Target, a small secreted protein from leotiomyceta: MKFSAQIALVAATLAQAATVNVCKGQGKTECIPIDAPAFICTNLVSADGRPFISGYTDGAVCDIYSSSGCGGTGNTVDGEGWSRFPFNVWSVEC

Starting binder, a minibinder: SPLSPAELEARRRERRRAFSRRLAALIDERGAGRSEAERARLFKMKKVAAKELDGTFPLIPSEEEAEELAEAMADVMFALLDQ

This is the structural model for those sequences.
């Protein structure tokens, strides 16, 4: 099969759980790592109630959402991430 | 002979477009019976695949071969969705 190595690399990436670092400070500071299983909405819990305002992944491409249950407004997050999210983030799906 | 940076970028853009367009069509065709959530996951997989293949696109010799790659990728994506 043409491109078999490239297809295998992509398949491995699509099958992996992602790590998403969600952060309470701008510029990706005060971060906690979240294990985000592929294709499952993961709700974020903030122990002190402060919102998550920045973040980045381990290289995976994920969707961030302004409400729990992957509701509300959405956008993308990757390994470069956001120094300031376009909205407060309360759920993620990879 | 080697392609210029501009020629490589043009090839990358053309191959990515062909790949993405074909893969979107396959998601629509084969995913017609899937839930909205499952279709959203398929389109997310397409975005991830395109990013992972960014270095590959300028090496693909033709639009037809980019479309063949999309067809192979669709098979992988639907198999993963069903697991």
């Amino acid at each position: 099969m043409k491109f078999s190595a490239q297809i295998a690399l992509v398949a491995a990436t699509l099958a992996q759980a992602a790590t998403v670092n969600v952060c309470k400070g701008q510029g990706k500071t005060e971060c906690i790592p979240i294990d985000a299983p592929a294709f499952i909405c993961t709700n974020l819990v903030s122990a002190d109630g402060r919102p998550f305002i920045s973040g980045y992944t381990d290289g995976a491409v994920c969707d961030i959402y302004s409400s729990s249950g992957c509701g509300g407004t959405g956008n993308t997050v990757d390994g470069e991430g956001w120094s300031r999210f376009p909205f407060n983030v309360w759920s993620v799906e990879c | 002979s080697p392609l210029s940076p501009a020629e490589l970028e043009a090839r990358r853009r053309e191959r990515r477009r062909a790949f993405s367009r074909r893969l979107a069509a396959l998601i629509d065709e084969r995913g017609a019976g899937r839930s909205e959530a499952e279709r959203a996951r398929l389109f997310k997989m397409k975005k991830v695949a395109a990013k992972e293949l960014d270095g590959t696109f300028p090496l693909i010799p033709s639009e037809e071969e980019a479309e063949e790659l999309a067809e192979a990728m669709a098979d992988v994506m639907f198999a993963l969705l069903d697991q």

Every structure and binding effect described here is a computed estimate, not a measurement, and would need confirming by experiment.

### Round 1: positions 40 and 45

Two swaps on the binder's helix 2, A40->R and M45->Y, were made together. Predicted binding was about the same, so the template stayed as it was. Neither A40 nor its arginine replacement had a lasting contact with the target. M45 had rested against the target's L14 and F39, and Y45 did the same. An aromatic ring and a flexible thioether side chain are both largely nonpolar, which may be why this greasy patch accepted either.

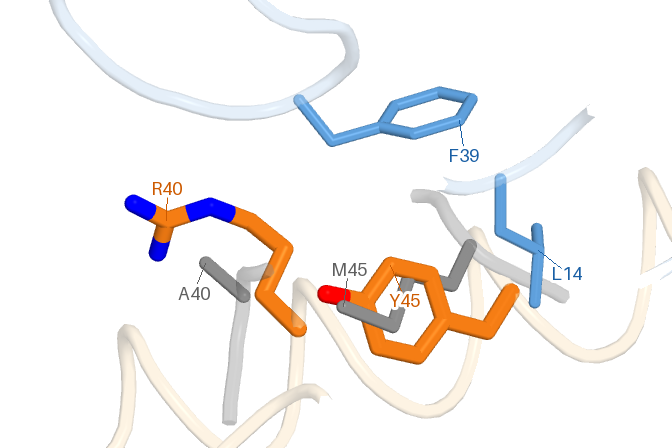
M45->Y and A40->R near target residues L14 and F39, with the old side chains in gray, the new ones in orange and the target in blue. The close-ups each come from a single predicted structure, whose polar contacts are dashed; the discussion ignores those that don't recur across predictions.

### Round 2: positions 41, 45 and 56

M45->Y came back, now joined by R41->T and T56->V, all on helix 2. Predicted binding was stronger, and all three swaps were carried forward. R41 had lain along the target's F39, while T41 sat against I40. T56 had only grazed Q6, but V56 nestled against F3 and Q6. Y45 again held L14 and F39. Valine is less polar than threonine, which probably suits F3, though the three effects cannot be separated.

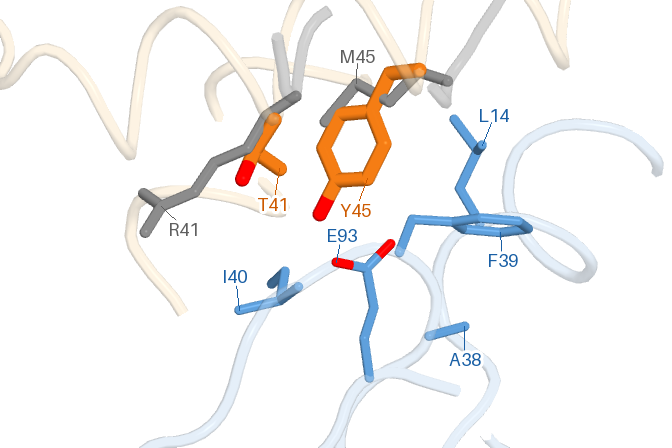
M45->Y and R41->T beside target residues L14, F39 and I40.

### Round 3: positions 45, 69 and 72

The swaps were Y45->T on helix 2 with L69->F and A72->G on helix 3. Predicted binding was much weaker, and the template was kept. In it, Y45 covered the target's L14 and F39, L69 leaned on I7, and A72 lightly met M1 and I7. The variant's placement was too uncertain for its contacts to be read. Threonine is smaller than tyrosine and has no ring, so poorer cover of L14 and F39 is a plausible contributor.

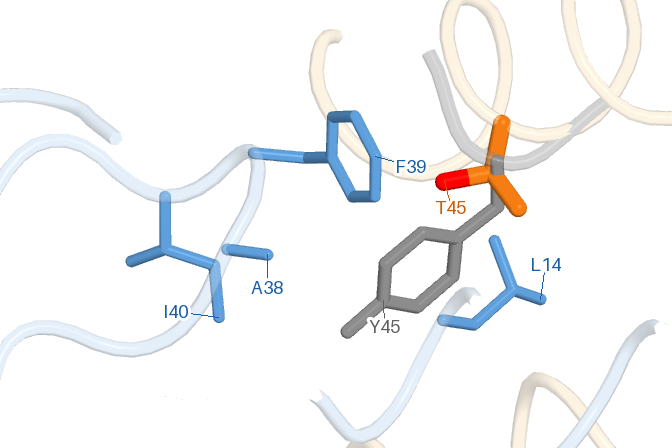
Y45->T, laid onto the earlier design's pose, near target residues L14 and F39.

### Round 4: positions 41, 45 and 50

Three helix 2 swaps were combined: T41->M, Y45->F and A50->I. Predicted binding was much weaker, and none was kept. M41 still met the target's I40, and position 50 had no lasting contact before or after. F45 kept L14 but lost F39. Elsewhere, the binder's L59 gained F3 while L80 let go of A15. Phenylalanine lacks tyrosine's hydroxyl, and the lost F39 contact may have mattered, but it hardly accounts for so large a drop.

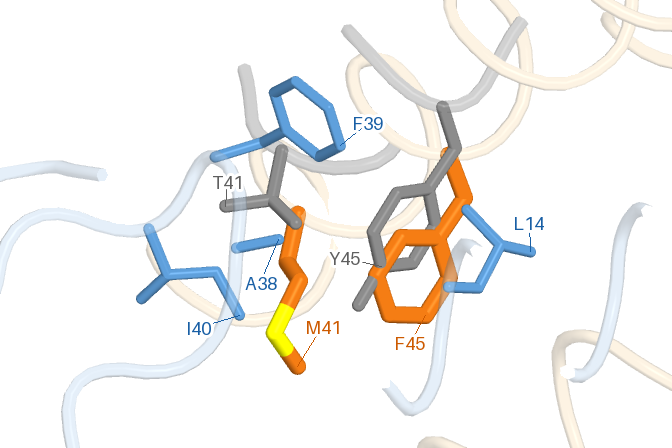
Y45->F and T41->M near target residues L14, F39 and I40.

### Round 5: positions 45, 65 and 77

Y45->L on helix 2 was combined with E65->Q and M77->V on helix 3. Predicted binding was much weaker, and the template stood. There, E65 formed a salt bridge with the target's K2, Y45 covered L14 and F39, and M77 only brushed L14. No dependable pose emerged for the variant. Glutamine is neutral and cannot pair with K2 by charge, which may be part of the loss.

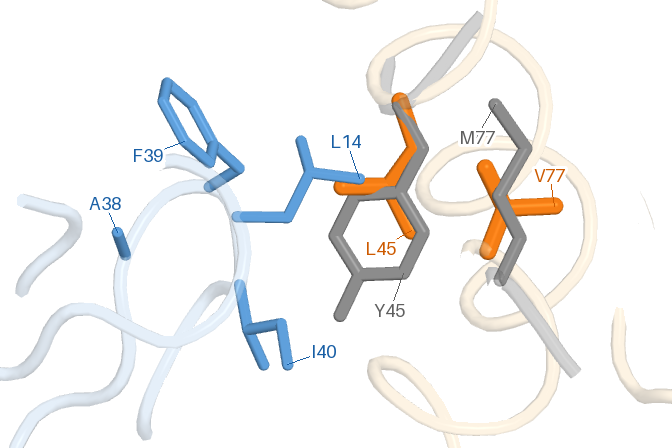
Y45->L and M77->V, laid onto the earlier design's pose, near target residues L14 and F39.

### Round 6: positions 52, 53 and 72

E52->R and L53->Y on helix 2 were joined by A72->R on helix 3. Predicted binding was much weaker, and the swaps were dropped. In the template, L53 sat on the target's V10, E52 made light contact with V10 and T13, and A72 did likewise with M1 and I7. The new contacts could not be trusted. Tyrosine is bulkier than leucine and arginine is larger than alanine, so crowding is possible, but no single swap can be blamed.

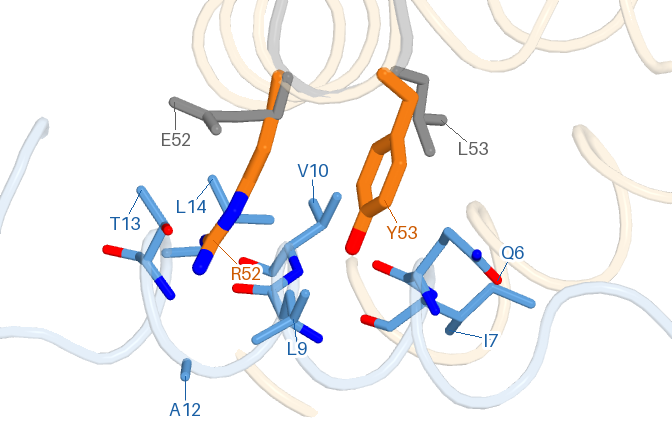
L53->Y and E52->R, laid onto the earlier design's pose, near target residues V10 and T13.

### Round 7: positions 65 and 72

Two helix 3 swaps were paired, E65->L and A72->R. Predicted binding was weaker, and the template did not change. E65 had been in a salt bridge with the target's K2, whereas L65 made only slight contact with M1 and F3. R72 gained a firmer hold on I7 than A72 had. The likeliest reason is the lost charge pairing, since leucine offers K2 nothing in return.

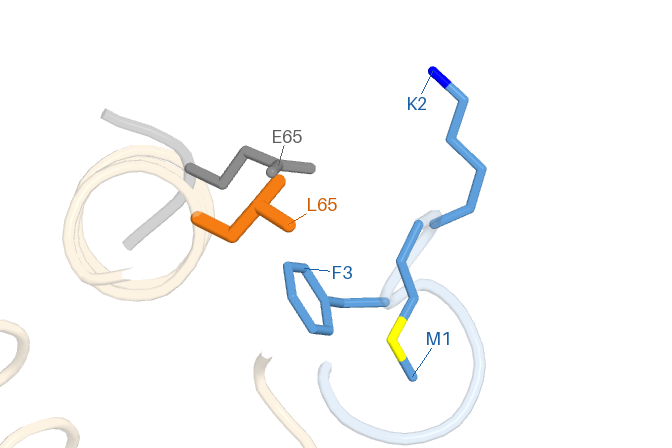
E65->L near target residues M1, K2 and F3.

### Round 8: positions 41 and 56

The helix 2 swaps T41->Q and V56->R were tried together. Predicted binding was weaker, and neither was kept. T41 had rested on the target's I40, while Q41 only skimmed F39. V56 had sat against F3 and Q6, and R56 managed light contact with Q6 and L9. The binder's A49 gained V10, E52 gained T13 and E68 formed a salt bridge with K2, but I60 lost F3, L69 lost I7 and L80 lost A15. A charged arginine is probably a poor replacement for valine beside F3.

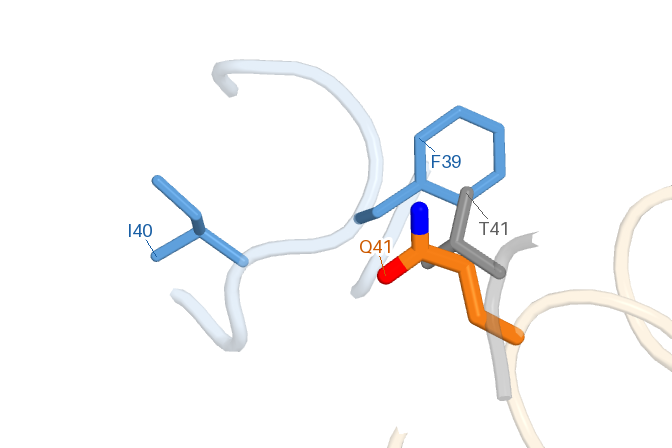
T41->Q near target residues F39 and I40.

### Round 9: positions 49, 65 and 76

A49->V on helix 2 was combined with E65->G and V76->A on helix 3. Predicted binding was much weaker, and the template held. V49 settled against the target's V10 and L14, more than A49 had managed. G65, however, had no lasting contact where E65 had bridged to K2, and A76 only grazed A11, which V76 had covered. Glycine has no side chain to pair with K2, so the added nonpolar contact may not have made up for what was lost.

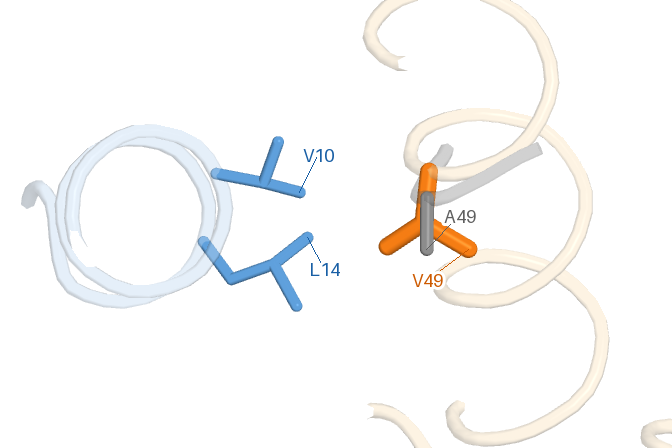
A49->V near target residues V10 and L14.

### Round 10: positions 44 and 48

On helix 2, K44->E and V48->I were made together. Predicted binding was weaker, and both were discarded. K44 had lain on the target's F39 and formed a salt bridge with E93, but E44 made no lasting contact. I48 met L14 and F39 just as V48 had. The charge reversal is the likelier cause, since glutamate and E93 are both negative and should repel.

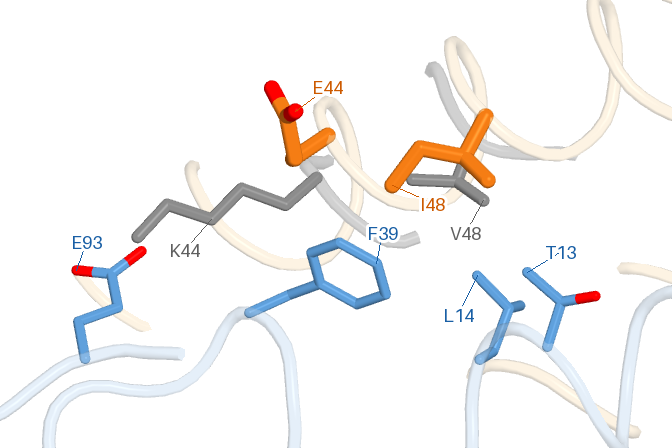
V48->I and K44->E near target residues L14, F39 and E93.

### Round 11: positions 45, 76 and 80

Y45->F on helix 2 was joined by V76->N and L80->W on helix 3. Predicted binding was much weaker, and the template was kept. In it, Y45 covered the target's L14 and F39, V76 sat on A11, and L80 met L14 and A15. The variant's pose was unreliable, so its contacts say little. Polar asparagine is a doubtful match for A11, but the three swaps cannot be told apart.

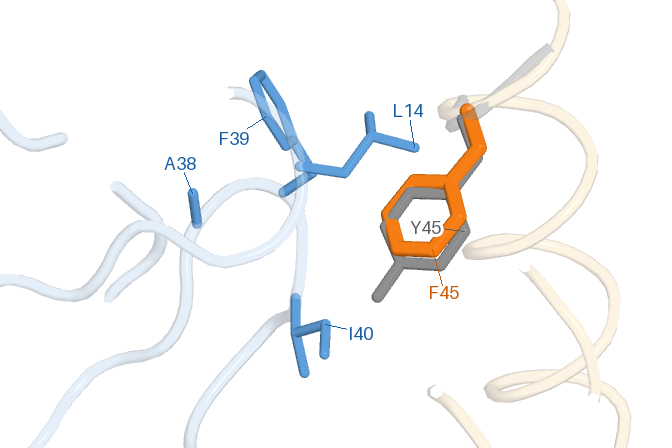
Y45->F, laid onto the earlier design's pose, near target residues L14 and F39.

### Round 12: positions 48 and 59

V48->L and L59->Y, both on helix 2, were paired. Predicted binding was weaker, and neither was carried forward. L48 kept V48's contacts with the target's L14 and F39. L59 had touched F3 only lightly, and Y59 had no lasting contact. That is a small change, and the contacts do not really explain the result.

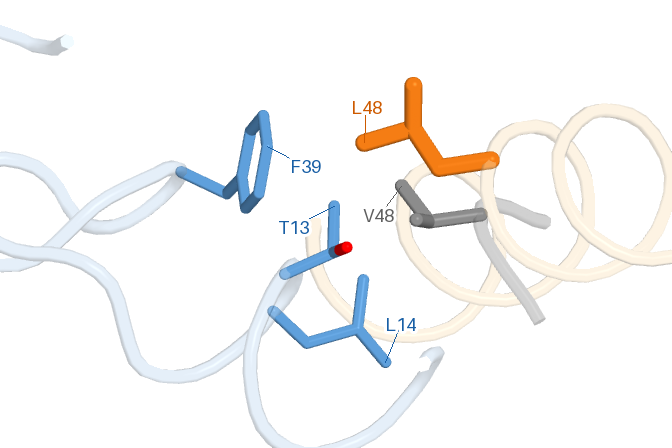
V48->L near target residues L14 and F39.

### Round 13: positions 41, 48 and 52

The helix 2 swaps were T41->M, V48->R and E52->Q. Predicted binding was much weaker, and the template remained. There, T41 met the target's I40, V48 sat on L14 and F39, and E52 lightly touched V10 and T13. No trustworthy pose was found for the variant. A long, charged arginine facing nonpolar L14 and F39 is a reasonable suspect, though not an isolated one.

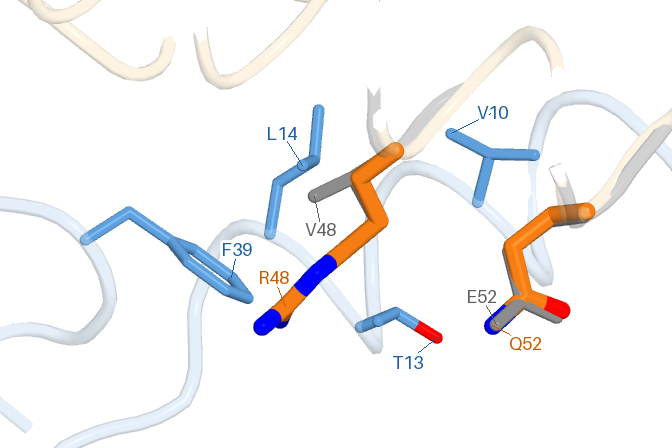
V48->R and E52->Q, laid onto the earlier design's pose, near target residues V10, T13, L14 and F39.

### Round 14: positions 48 and 61

V48->S on helix 2 was paired with P61->E in the loop before helix 3. Predicted binding was stronger, and both swaps joined the template. S48 kept the target's F39 but gave up L14. P61 had made no lasting contact, whereas E61 formed a salt bridge with K2. The binder's E52 also gained T13, L59 gained F3, and E65 lay closer along K2. Opposite charges at E61 and K2 offer a likely reason, with the share owed to S48 unknown.

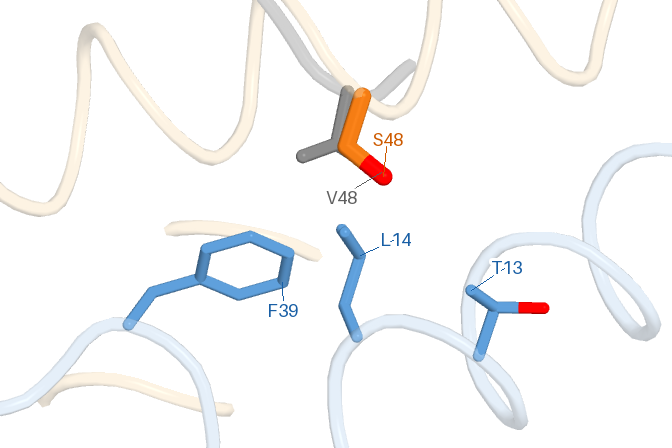
V48->S near target residues L14 and F39.

### Round 15: positions 44 and 53

On helix 2, K44->H and L53->V were made together. Predicted binding was much weaker, and the template stayed. K44 had touched the target's F39 and bridged to E93, and L53 had sat on V10. The variant's pose was not dependable. Histidine is often uncharged near neutral pH, so a weaker pairing with E93 is possible, as is poorer reach to V10 from the shorter valine.

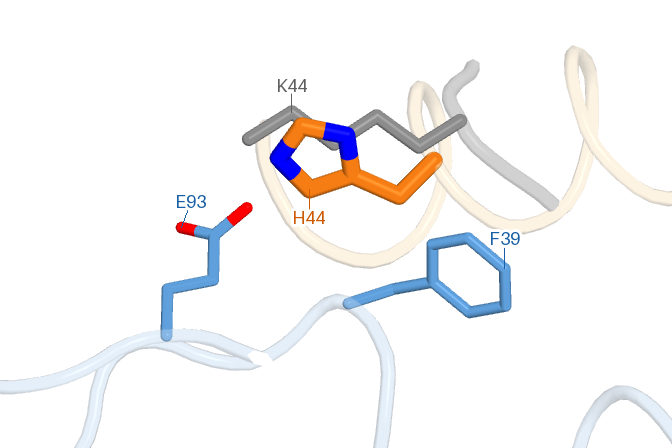
K44->H, laid onto the earlier design's pose, near target residues F39 and E93.

### Round 16: positions 37 and 43

A37->L and F43->Y were introduced on helix 2. Predicted binding was stronger, and both were carried forward. A37 had no lasting contact, but L37 rested on the target's G69. Position 43 met nothing lastingly in either form. Leucine's larger nonpolar side chain probably helped by covering surface that alanine left open.

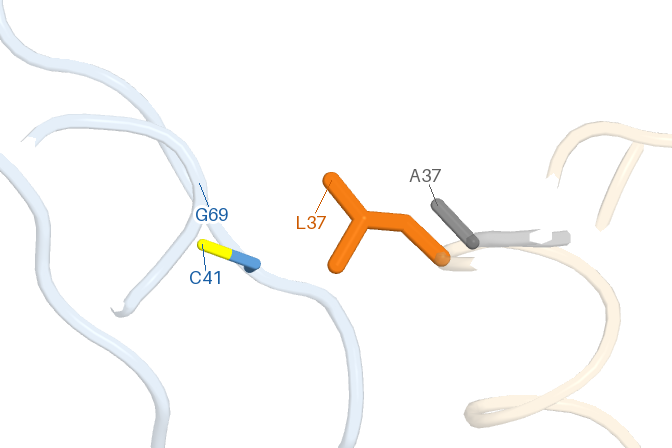
A37->L near target residues C41 and G69.

### Round 17: positions 40, 47 and 59

Three helix 2 swaps were made, A40->R, K47->E and L59->H. Predicted binding was stronger, and all three entered the template. R40, which had found no partner in round 1, now formed a hydrogen bond to the target's Y65 and a salt bridge with E93. Position 47 had no lasting contact before or after, and H59 touched F3 more lightly than L59 had. L37 also gained C41. Arginine's positive charge beside E93 is the likeliest benefit.

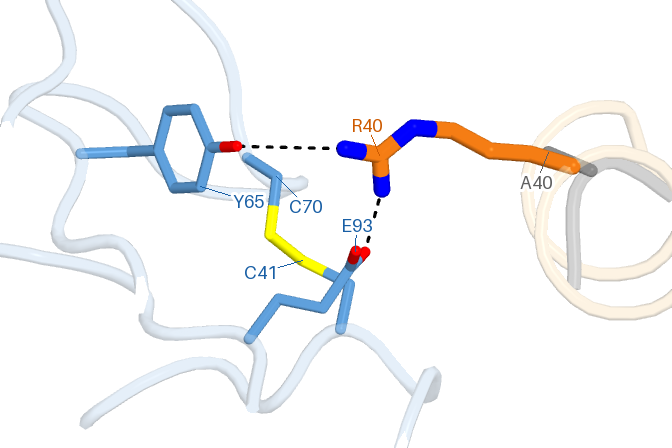
A40->R near target residues Y65 and E93.

### Round 18: positions 48 and 60

S48->P on helix 2 was combined with I60->L in the loop. Predicted binding was much weaker, and the template was unchanged. The binder shifted on the target. S48 had rested on F39, while P48 only skimmed L14; L60 still met F3. T41 gained a hydrogen bond to E93, and K44 a salt bridge with D63 and a hydrogen bond to E93's backbone. L37 lost C41 and G69, and R40 lost its salt bridge with E93. Proline tends to disrupt helices, which may explain the shift.

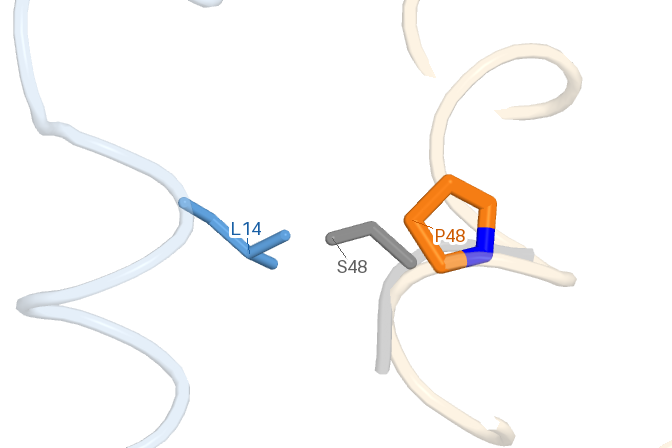
S48->P near target residue L14, with the old binder laid onto the new pose.

### Round 19: positions 45 and 61

Y45->M on helix 2 and E61->P in the loop restored the starting residues at both positions. Predicted binding was much weaker, and neither swap was kept. M45 still covered the target's L14 and F39. E61 had touched K2 only lightly by then, and P61 had no lasting contact. T41 gained I40 and V56 gained L9 and V10, but K44 lost F39, L53 lost V10 and V56 lost F3. Losing a negative charge near K2 may have contributed, yet the contacts do not account for so large a drop.

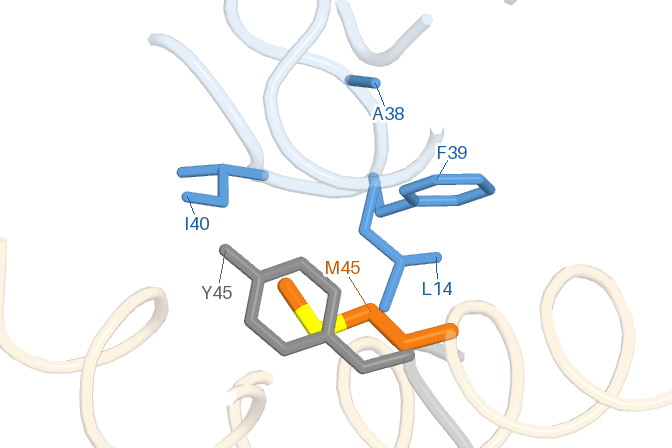
Y45->M near target residues L14 and F39.

### The final design

The best design was the template from round 17, with much stronger predicted binding than the starting binder.

Final binder: SPLSPAELEARRRERRRAFSRRLAALIDERGAGRSELERRTLYKYKESAAKELDGVFPHIESEEEAEELAEAMADVMFALLDQ

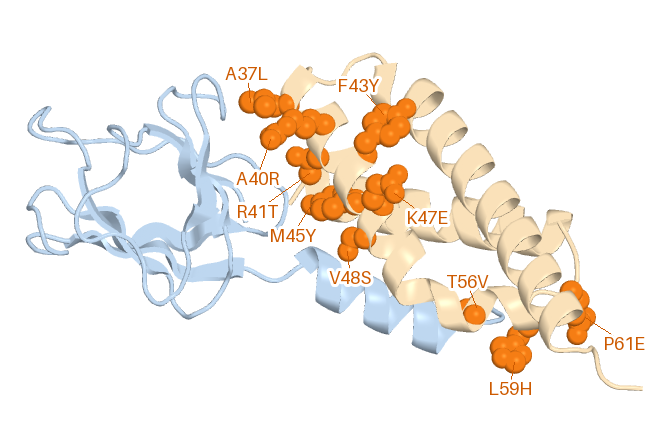
The whole final complex, with the target in pale blue, the binder in pale orange and the side chains that differ from the start as orange spheres.

### What this target wants from a binder

The predictions favor a helix 2 that is nonpolar where it meets the target's L14, F39 and V10, with positive charge near E93. Tyrosine at 45 and leucine at 53 fill the nonpolar role. Every later replacement of either came out weaker, though always alongside other swaps, and methionine at 45 had looked equal to tyrosine in round 1. Lysine at 44 and arginine at 40 both pair with E93, and a negative residue at 44 is best avoided. Leucine at 37 adds cover over C41 and G69.

Position 48 is best kept small: serine was part of a gain, while isoleucine, leucine, arginine and proline all appeared in weaker designs. Threonine at 41 and valine at 56 also look worth keeping, with arginine at 56 a poor choice beside F3.

On helix 3, position 65 wants a glutamate for K2, since glutamine, leucine and glycine all accompanied losses. Nonpolar L69, M73, V76 and L80 line I7, V10, A11, L14 and A15, and changes at 69, 76 and 80 came only in weaker combinations. A glutamate at 61 may add to the attraction for K2. Because most swaps were tested in groups, these are preferences to test one at a time, not settled rules.